# Designing a minibinder for Borreliaceae methionine aminopeptidase

The target is methionine aminopeptidase from Borreliaceae, an enzyme that removes the first methionine from new proteins. The site consists mostly of loops, with a few strand residues.

Target sequence: MTKLRLKSKDEIKKIKASASLLALTLLEVERNIVPGISTKELDLIAYDFIIKNRAKPAFKGYRGFKGTICASVNEEVIHGIPGKRKLADGDIVSIDCGVILDGFYSDMAKTFKVGNVDSSIDKLLEVTNASLYKGIAEMKVGNRILNISKAIEDYIKPFGFGIVREYTGHGVGFELHEEPSVPNYYAPFFKNIRIQEGMVLAIEPMVNLRGHKVSIKSDGWTVFASDLSYSAHFEHTVAVVDGLPLILSEV

Starting binder, 86 residues: MKEEVKKIFEKYGFDDESFEEIYESAKRLVNLIIALDNPFGGVNDEYLEELLDEFEEKAKDNPALAKEVFKVLKKYIKEAEKREKE

Predicted starting complex, target first:
């Protein structure tokens, strides 16, 4: 466990290099998401791209995780293990990946449609992604961590979707996981530290179409919605620069 | 673990619906405790207290039942921790 570690402008530039490569990695994966592709094939595509660009996959080997990416399909929320499962028209897949470049970590996730999905699933993806940007907008000096959490929750609440409670965003940059935790919903008893210059956070709403409850599969990794509703996951690595949020995980 | 817990509920005369509700609460608690030892993707440890309160509320009228269920849960947490470290 690390204490809060603020990053210098030079360190943020290095984290941005890592995060920009990661955004390109997710674009490469996205180009290959078609009916019939396996999640293992997507994993190999991400691996090859990262290695070709002289970086390291942050997830591979972490606590025994085998994949370069997490590939979480439909009702699976996070930590899906890449394997033989082939994607089909109407599926969604959440791709989560981390990159280490020159010793600096980044973390990013997006949920992609496979072919055509129901309009309710389109809405889930739209709302979850928009809630991430509502949260990012609150990541500024003068605010506290739970301003992010409340903005995410307040945006999602009118749609009736379930916000996953068991997992949070986190600090990132020197390591994959750093202080602080960044919850996706507000509770008055959560730690609520000030947002400071040089903070770098992974902000990552995880949202189920119906209820918030989740379960873990027998593989010990894959988290899924307990009511088997589809789940969306969107994540950016974001820094505070000159008092304002700067998204790092973009091209 | 489910069948061990179900036998405890049958001993105290609870129906299948009550069993399913309390068991699912207990399972979520166990899963979160195990996940705290393997923080891949960030775990909400402050939510753990909410899950404990929920379980206590559902079992409040039967402290002997709650005690027996906790004993089974502790066993499975310990077993899961061993498997993760192998």

All structures and effects here are computed predictions, not measurements. Each mutant is made from, and compared with, the incumbent, the best design so far. Edits are always to the binder, which starts without a reliable placement on the target.

1. Q: Which direction does predicted binding move with Ala35 to Gly?

A: Downward. Glycine may loosen helix 2, but neither design is placed reliably enough for contacts to explain the drop. The starting design stays.

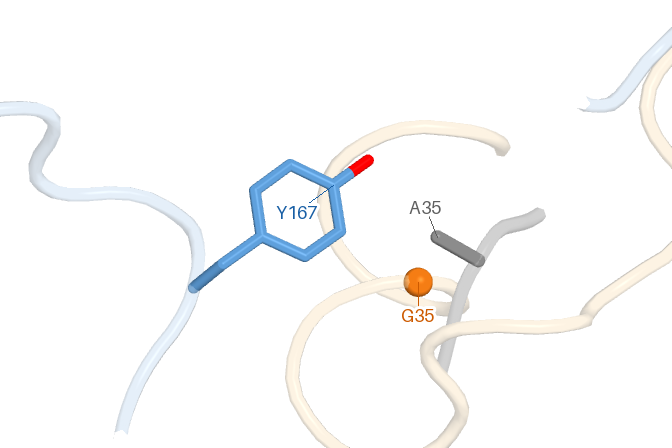
Ala35 to Gly near target Tyr167, with the old side chain gray, the new orange and target residues blue. Each close-up shows one of several predicted models, with close polar atoms joined by dashes; the text follows the consensus of the predictions, so the two can differ.

2. Q: Does the mutant with Phe40 to Asn and Asn44 to Lys enhance predicted binding?

A: No, it reduces it. The binder's loop between helices 2 and 3 loses a ring and gains a charge. Placement remains uncertain, so the cause is unclear.

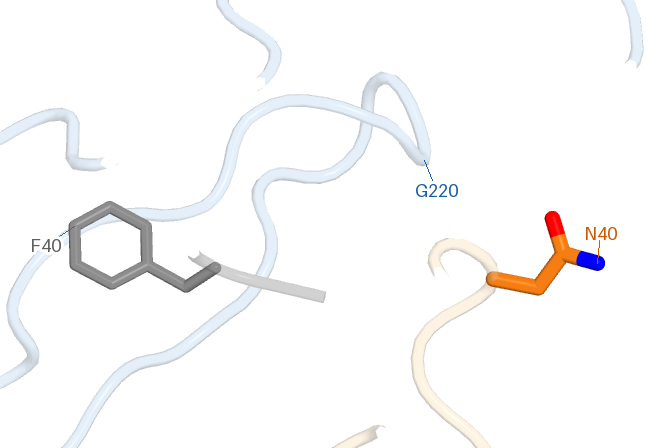
Phe40 to Asn near target Gly220, with the old binder laid onto the new pose.

3. Q: Do Asn31 to Ser and Pro39 to Gly reduce predicted binding?

A: No, they increase it, and this mutant becomes the incumbent. The binder now has a defined position. Ser31 in helix 2 rests against target Ser215 and Ile216, hydrogen-bonding to the latter's backbone. Gly39 only grazes target Tyr62, Arg63 and His177, so any benefit from it may come from freeing the loop.

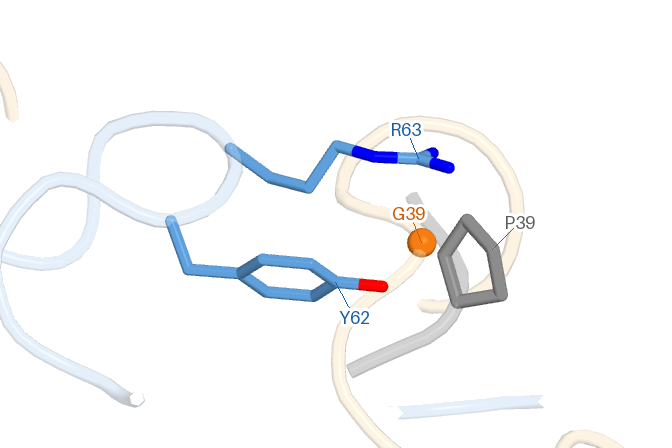
Pro39 to Gly near target Tyr62 and Arg63.

4. Q: Quick check on Asn38 to Arg: predicted gain, loss, or wash?

A: A large gain, and the edit is kept. Both residues, at the end of helix 2, hydrogen-bond to the backbone of target Gly220 and lie against Trp221, so local contacts do not explain it. Elsewhere, binder Arg28 gains a salt bridge with target Glu166 and binder Phe40 meets target Arg63, suggesting a better overall fit.

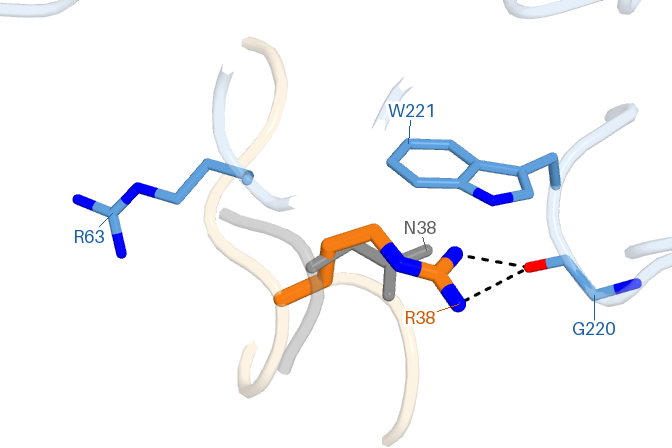
Asn38 to Arg near target Arg63, Gly220 and Trp221.

5. Q: What is the verdict on Glu24 to Pro, Lys27 to Ile and Tyr47 to Phe: tighter, looser, or the same predicted binding?

A: Much looser. Positions 24 and 27 lose touch with the target, and binder Ile34 leaves target Ile216. Phe47 in helix 3 preserves the packing against target Arg165 and Glu166. Proline may distort helix 2, though its effect is not isolated.

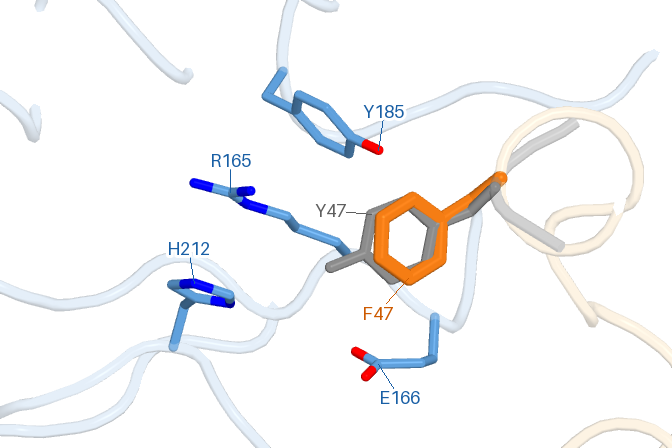
Tyr47 to Phe near target Arg165 and Glu166.

6. Q: How do Lys27 to Trp, Gly42 to Met and Asp45 to Leu look for binding?

A: Promising: predicted binding improves, and all three carry forward. In the loop, Met42 keeps glycine's backbone hydrogen bond with target Thr168 and adds packing against Thr168 and His170, plausibly filling empty space. Trp27 gives up contact with target Ser215, which now hydrogen-bonds to binder Ser31. Position 45 makes no lasting contact either way.

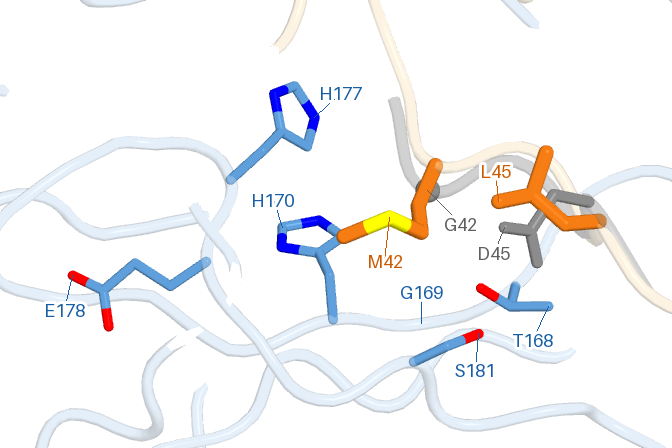
Gly42 to Met and Asp45 to Leu, with target Thr168, His170 and His177.

7. Q: Which direction does predicted binding move with Asp37 to Asn, Val43 to Trp and Glu46 to Leu?

A: Sharply downward, and the binder loses its defined position. In the incumbent, Asp37 grazes target Arg63, Val43 sits against target Tyr167, and Glu46 meets target Phe189 and Phe190. Tryptophan may be too bulky for valine's place in the loop, but any of the three could be responsible.

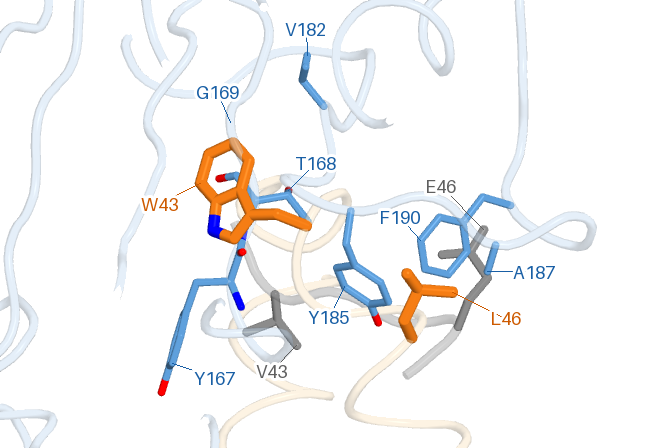
Glu46 to Leu and Val43 to Trp, laid onto the incumbent's pose near target Tyr167 and Phe190.

8. Q: Does the mutant with Arg28 to Glu, Phe40 to Ile and Glu50 to Tyr enhance predicted binding?

A: No, it greatly reduces it. Phe40 occupies a largely aromatic pocket formed by target Phe59, Tyr62, Phe65, Cys70, His79 and Trp221. The smaller Ile40 gains backbone hydrogen bonds but misses Cys70 and Trp221. Glu28 only brushes target Lys213, and binder Ser31 loses its hydrogen bonds. Position 50 still meets target Phe189.

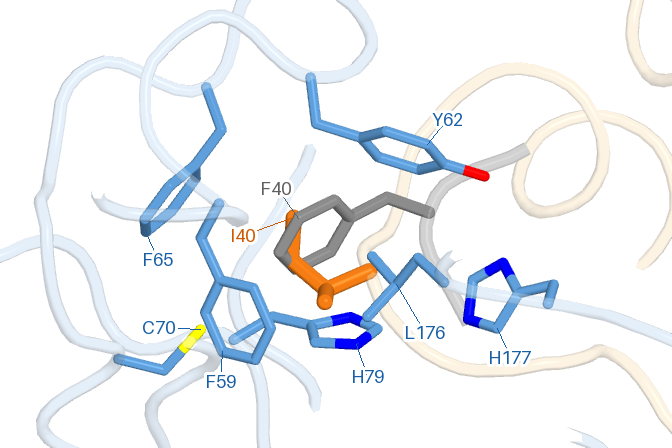
Phe40 to Ile among target Phe59, Tyr62, Phe65, Cys70 and His79.

9. Q: Do Arg28 to Tyr, Glu46 to Pro and Tyr47 to Lys reduce predicted binding?

A: Yes, greatly. Tyr28 hydrogen-bonds to target Glu166, but Lys47 brings a positive charge beside target Arg165. Pro46 loses target Phe189 and may strain helix 3. Binder Ser31 again loses its hydrogen bonds, so several costs may add up.

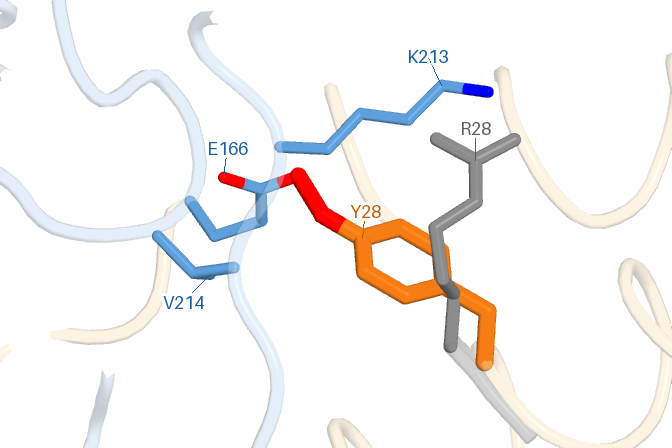
Arg28 to Tyr near target Glu166, Lys213 and Val214.

10. Q: Quick check on Phe14 to Pro, Ala35 to Ser and Phe70 to Leu: predicted gain, loss, or wash?

A: Gain, making this the incumbent. Ser35 keeps alanine's contact with target Tyr167 and adds a hydrogen bond to it for little extra bulk. That is the likeliest explanation, although positions 14 and 70, which have no lasting target contact, could act through the fold.

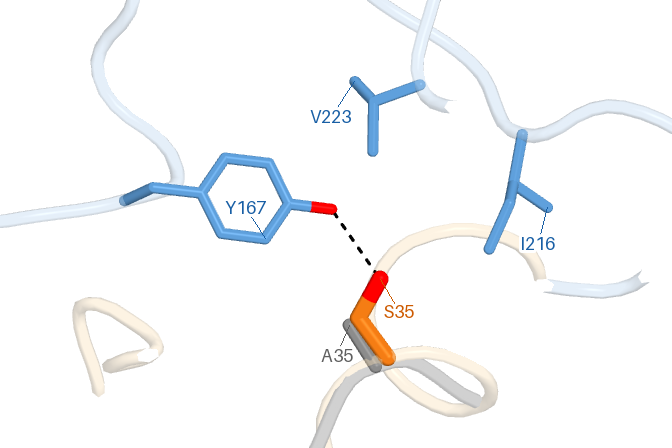
Ala35 to Ser near target Tyr167, Ile216 and Val223.

11. Q: What is the verdict on Ile34 to Leu, Ser35 to Thr and Asn44 to Asp: tighter, looser, or the same predicted binding?

A: Much looser, with no reliable placement left. The incumbent's Asn44 hydrogen-bonds to target Tyr185 and the backbones of Arg165 and Glu166. Aspartate's side chain cannot donate a hydrogen bond and may repel Glu166. The helix 2 edits could also upset packing against target Ile216 and Tyr167.

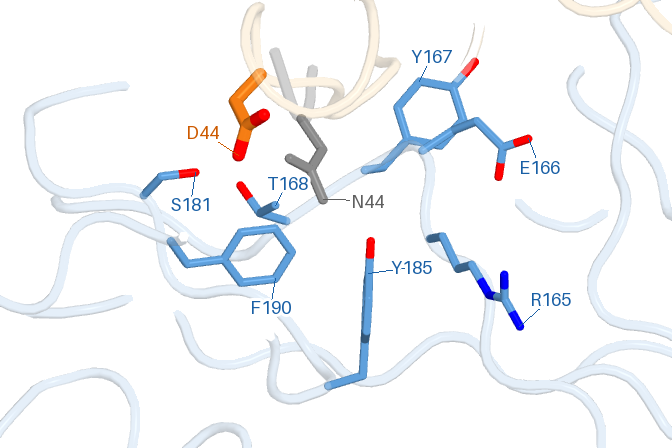
Asn44 to Asp, laid onto the incumbent's pose near target Arg165, Glu166 and Tyr185.

12. Q: How do Ser31 to Asp, Arg38 to Ile and Glu46 to Phe look for binding?

A: Unremarkable, with predicted binding about unchanged, so the incumbent stays. Asp31 loses target Ser215 but keeps the bond to Ile216. Ile38 still lies against target Trp221 and trades a hydrogen bond to Gly220 for one to Arg63. Phe46 adds contact with target Ala187. Gains and losses may cancel.

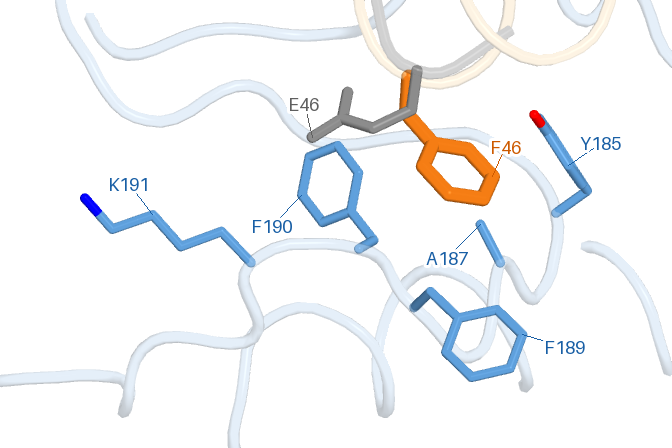
Glu46 to Phe near target Ala187, Phe189 and Phe190.

13. Q: Which direction does predicted binding move with Lys2 to Met and Leu65 to Phe?

A: Nowhere; it stays roughly flat, and neither edit is kept. Lys2 in helix 1 only skims target Ser218, while Met2 and either residue at position 65 in helix 4 make no lasting contact.

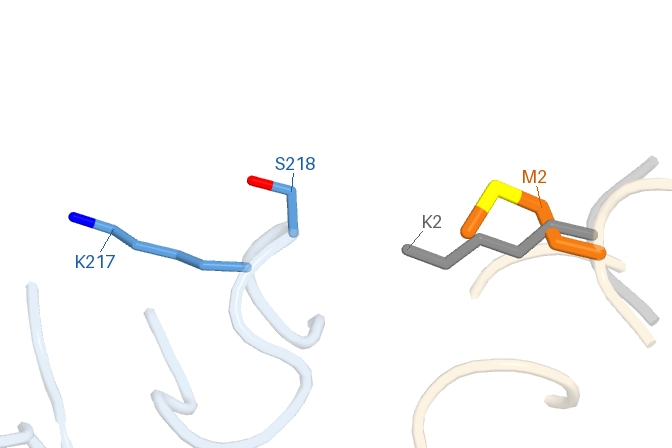
Lys2 to Met near target Lys217 and Ser218.

14. Q: Does the mutant with Ser31 to Asn and Gly39 to Pro enhance predicted binding?

A: No, restoring these starting residues greatly reduces it. Asn31 touches target Ile216 but makes neither of serine's hydrogen bonds. Pro39 meets target Arg63, while binder Arg38 loses its bond to target Gly220, perhaps because the loop stiffens. The pair matters, but their shares remain unresolved.

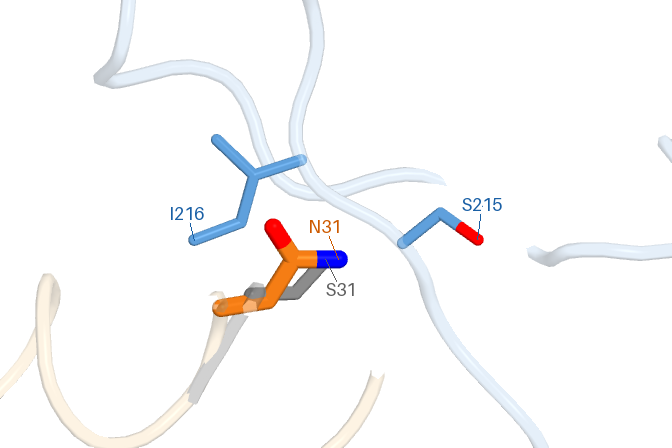
Ser31 to Asn near target Ser215 and Ile216.

15. Q: Do Arg38 to Lys, Gly39 to Leu and Tyr47 to Arg reduce predicted binding?

A: Yes, they reduce it. Lys38 retains arginine's contacts. Leu39 reaches target Tyr62, His79 and Trp221, apparently crowding binder Phe40, which loses target Phe59, Tyr62 and Phe65. Arg47 forms a salt bridge with target Glu166 but sits near the like-charged Arg165.

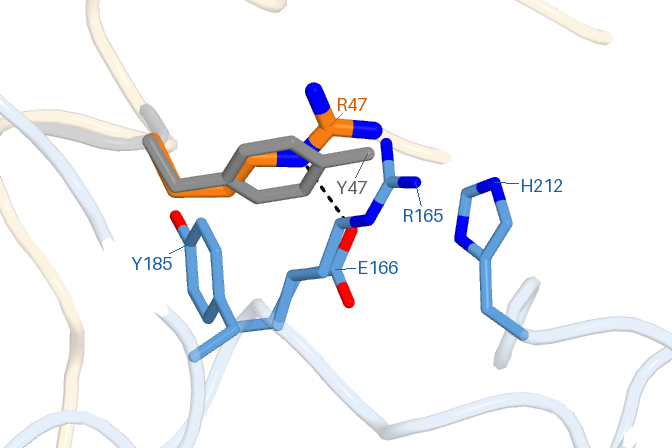
Tyr47 to Arg near target Arg165 and Glu166.

16. Q: Quick check on Arg28 to Lys, Ile34 to Tyr and Phe40 to Ile: predicted gain, loss, or wash?

A: A large loss. Helix 2 seems to lift away: Lys28 lacks the salt bridge to target Glu166, Tyr34 loses target Ile216 and Gly220, and binder Ser31 loses its hydrogen bonds. Ile40 again contacts less of the aromatic pocket.

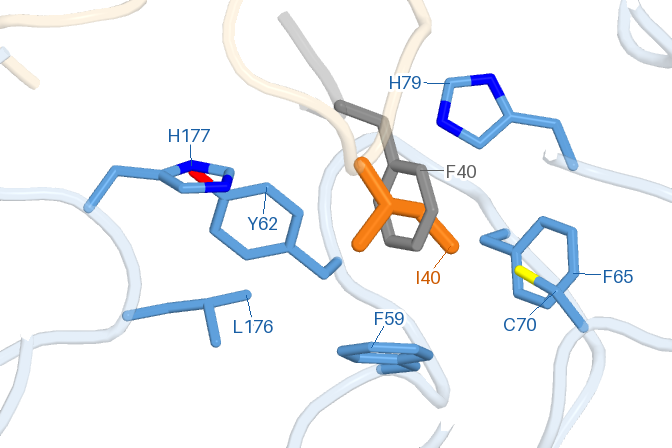
Phe40 to Ile among target Phe59, Phe65, His79 and His177.

The best design overall is mutant 10, predicted to bind far better than the start.

Final sequence: MKEEVKKIFEKYGPDDESFEEIYESAWRLVSLIISLDRGFGMVNLEYLEELLDEFEEKAKDNPALAKEVLKVLKKYIKEAEKREKE

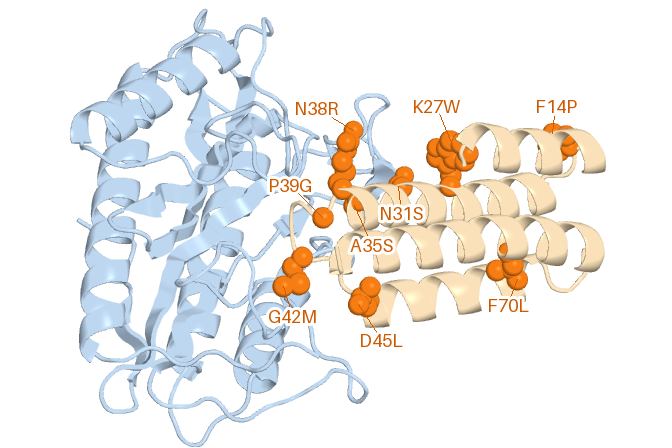
The final complex, with the target pale blue, the binder pale orange and side chains changed from the start as orange spheres.

The predictions favor a binder loop that puts an aromatic Phe40 into the target's pocket, with a flexible Gly39 beside it. Further along, they favor Met42 against target Thr168 and His170, a compact Val43 against target Tyr167, and a neutral, hydrogen-bonding Asn44.

On helix 2, they favor small hydroxyl side chains at 31 and 35, Ile34 against target Ile216, and Arg28 near target Glu166. Arg38 is the only edit shown to help on its own, although a mutant carrying isoleucine there holds level. On helix 3, Tyr47 lies against target Arg165 and Glu166, and position 46 appears to accept glutamate or phenylalanine.

Mostly on the evidence of combined edits, the predictions disfavor proline or leucine at binder position 39, smaller residues at 40, bulky rings at 34 or 43, charge at 44, positive charge at 47, and proline at helical positions 24 or 46.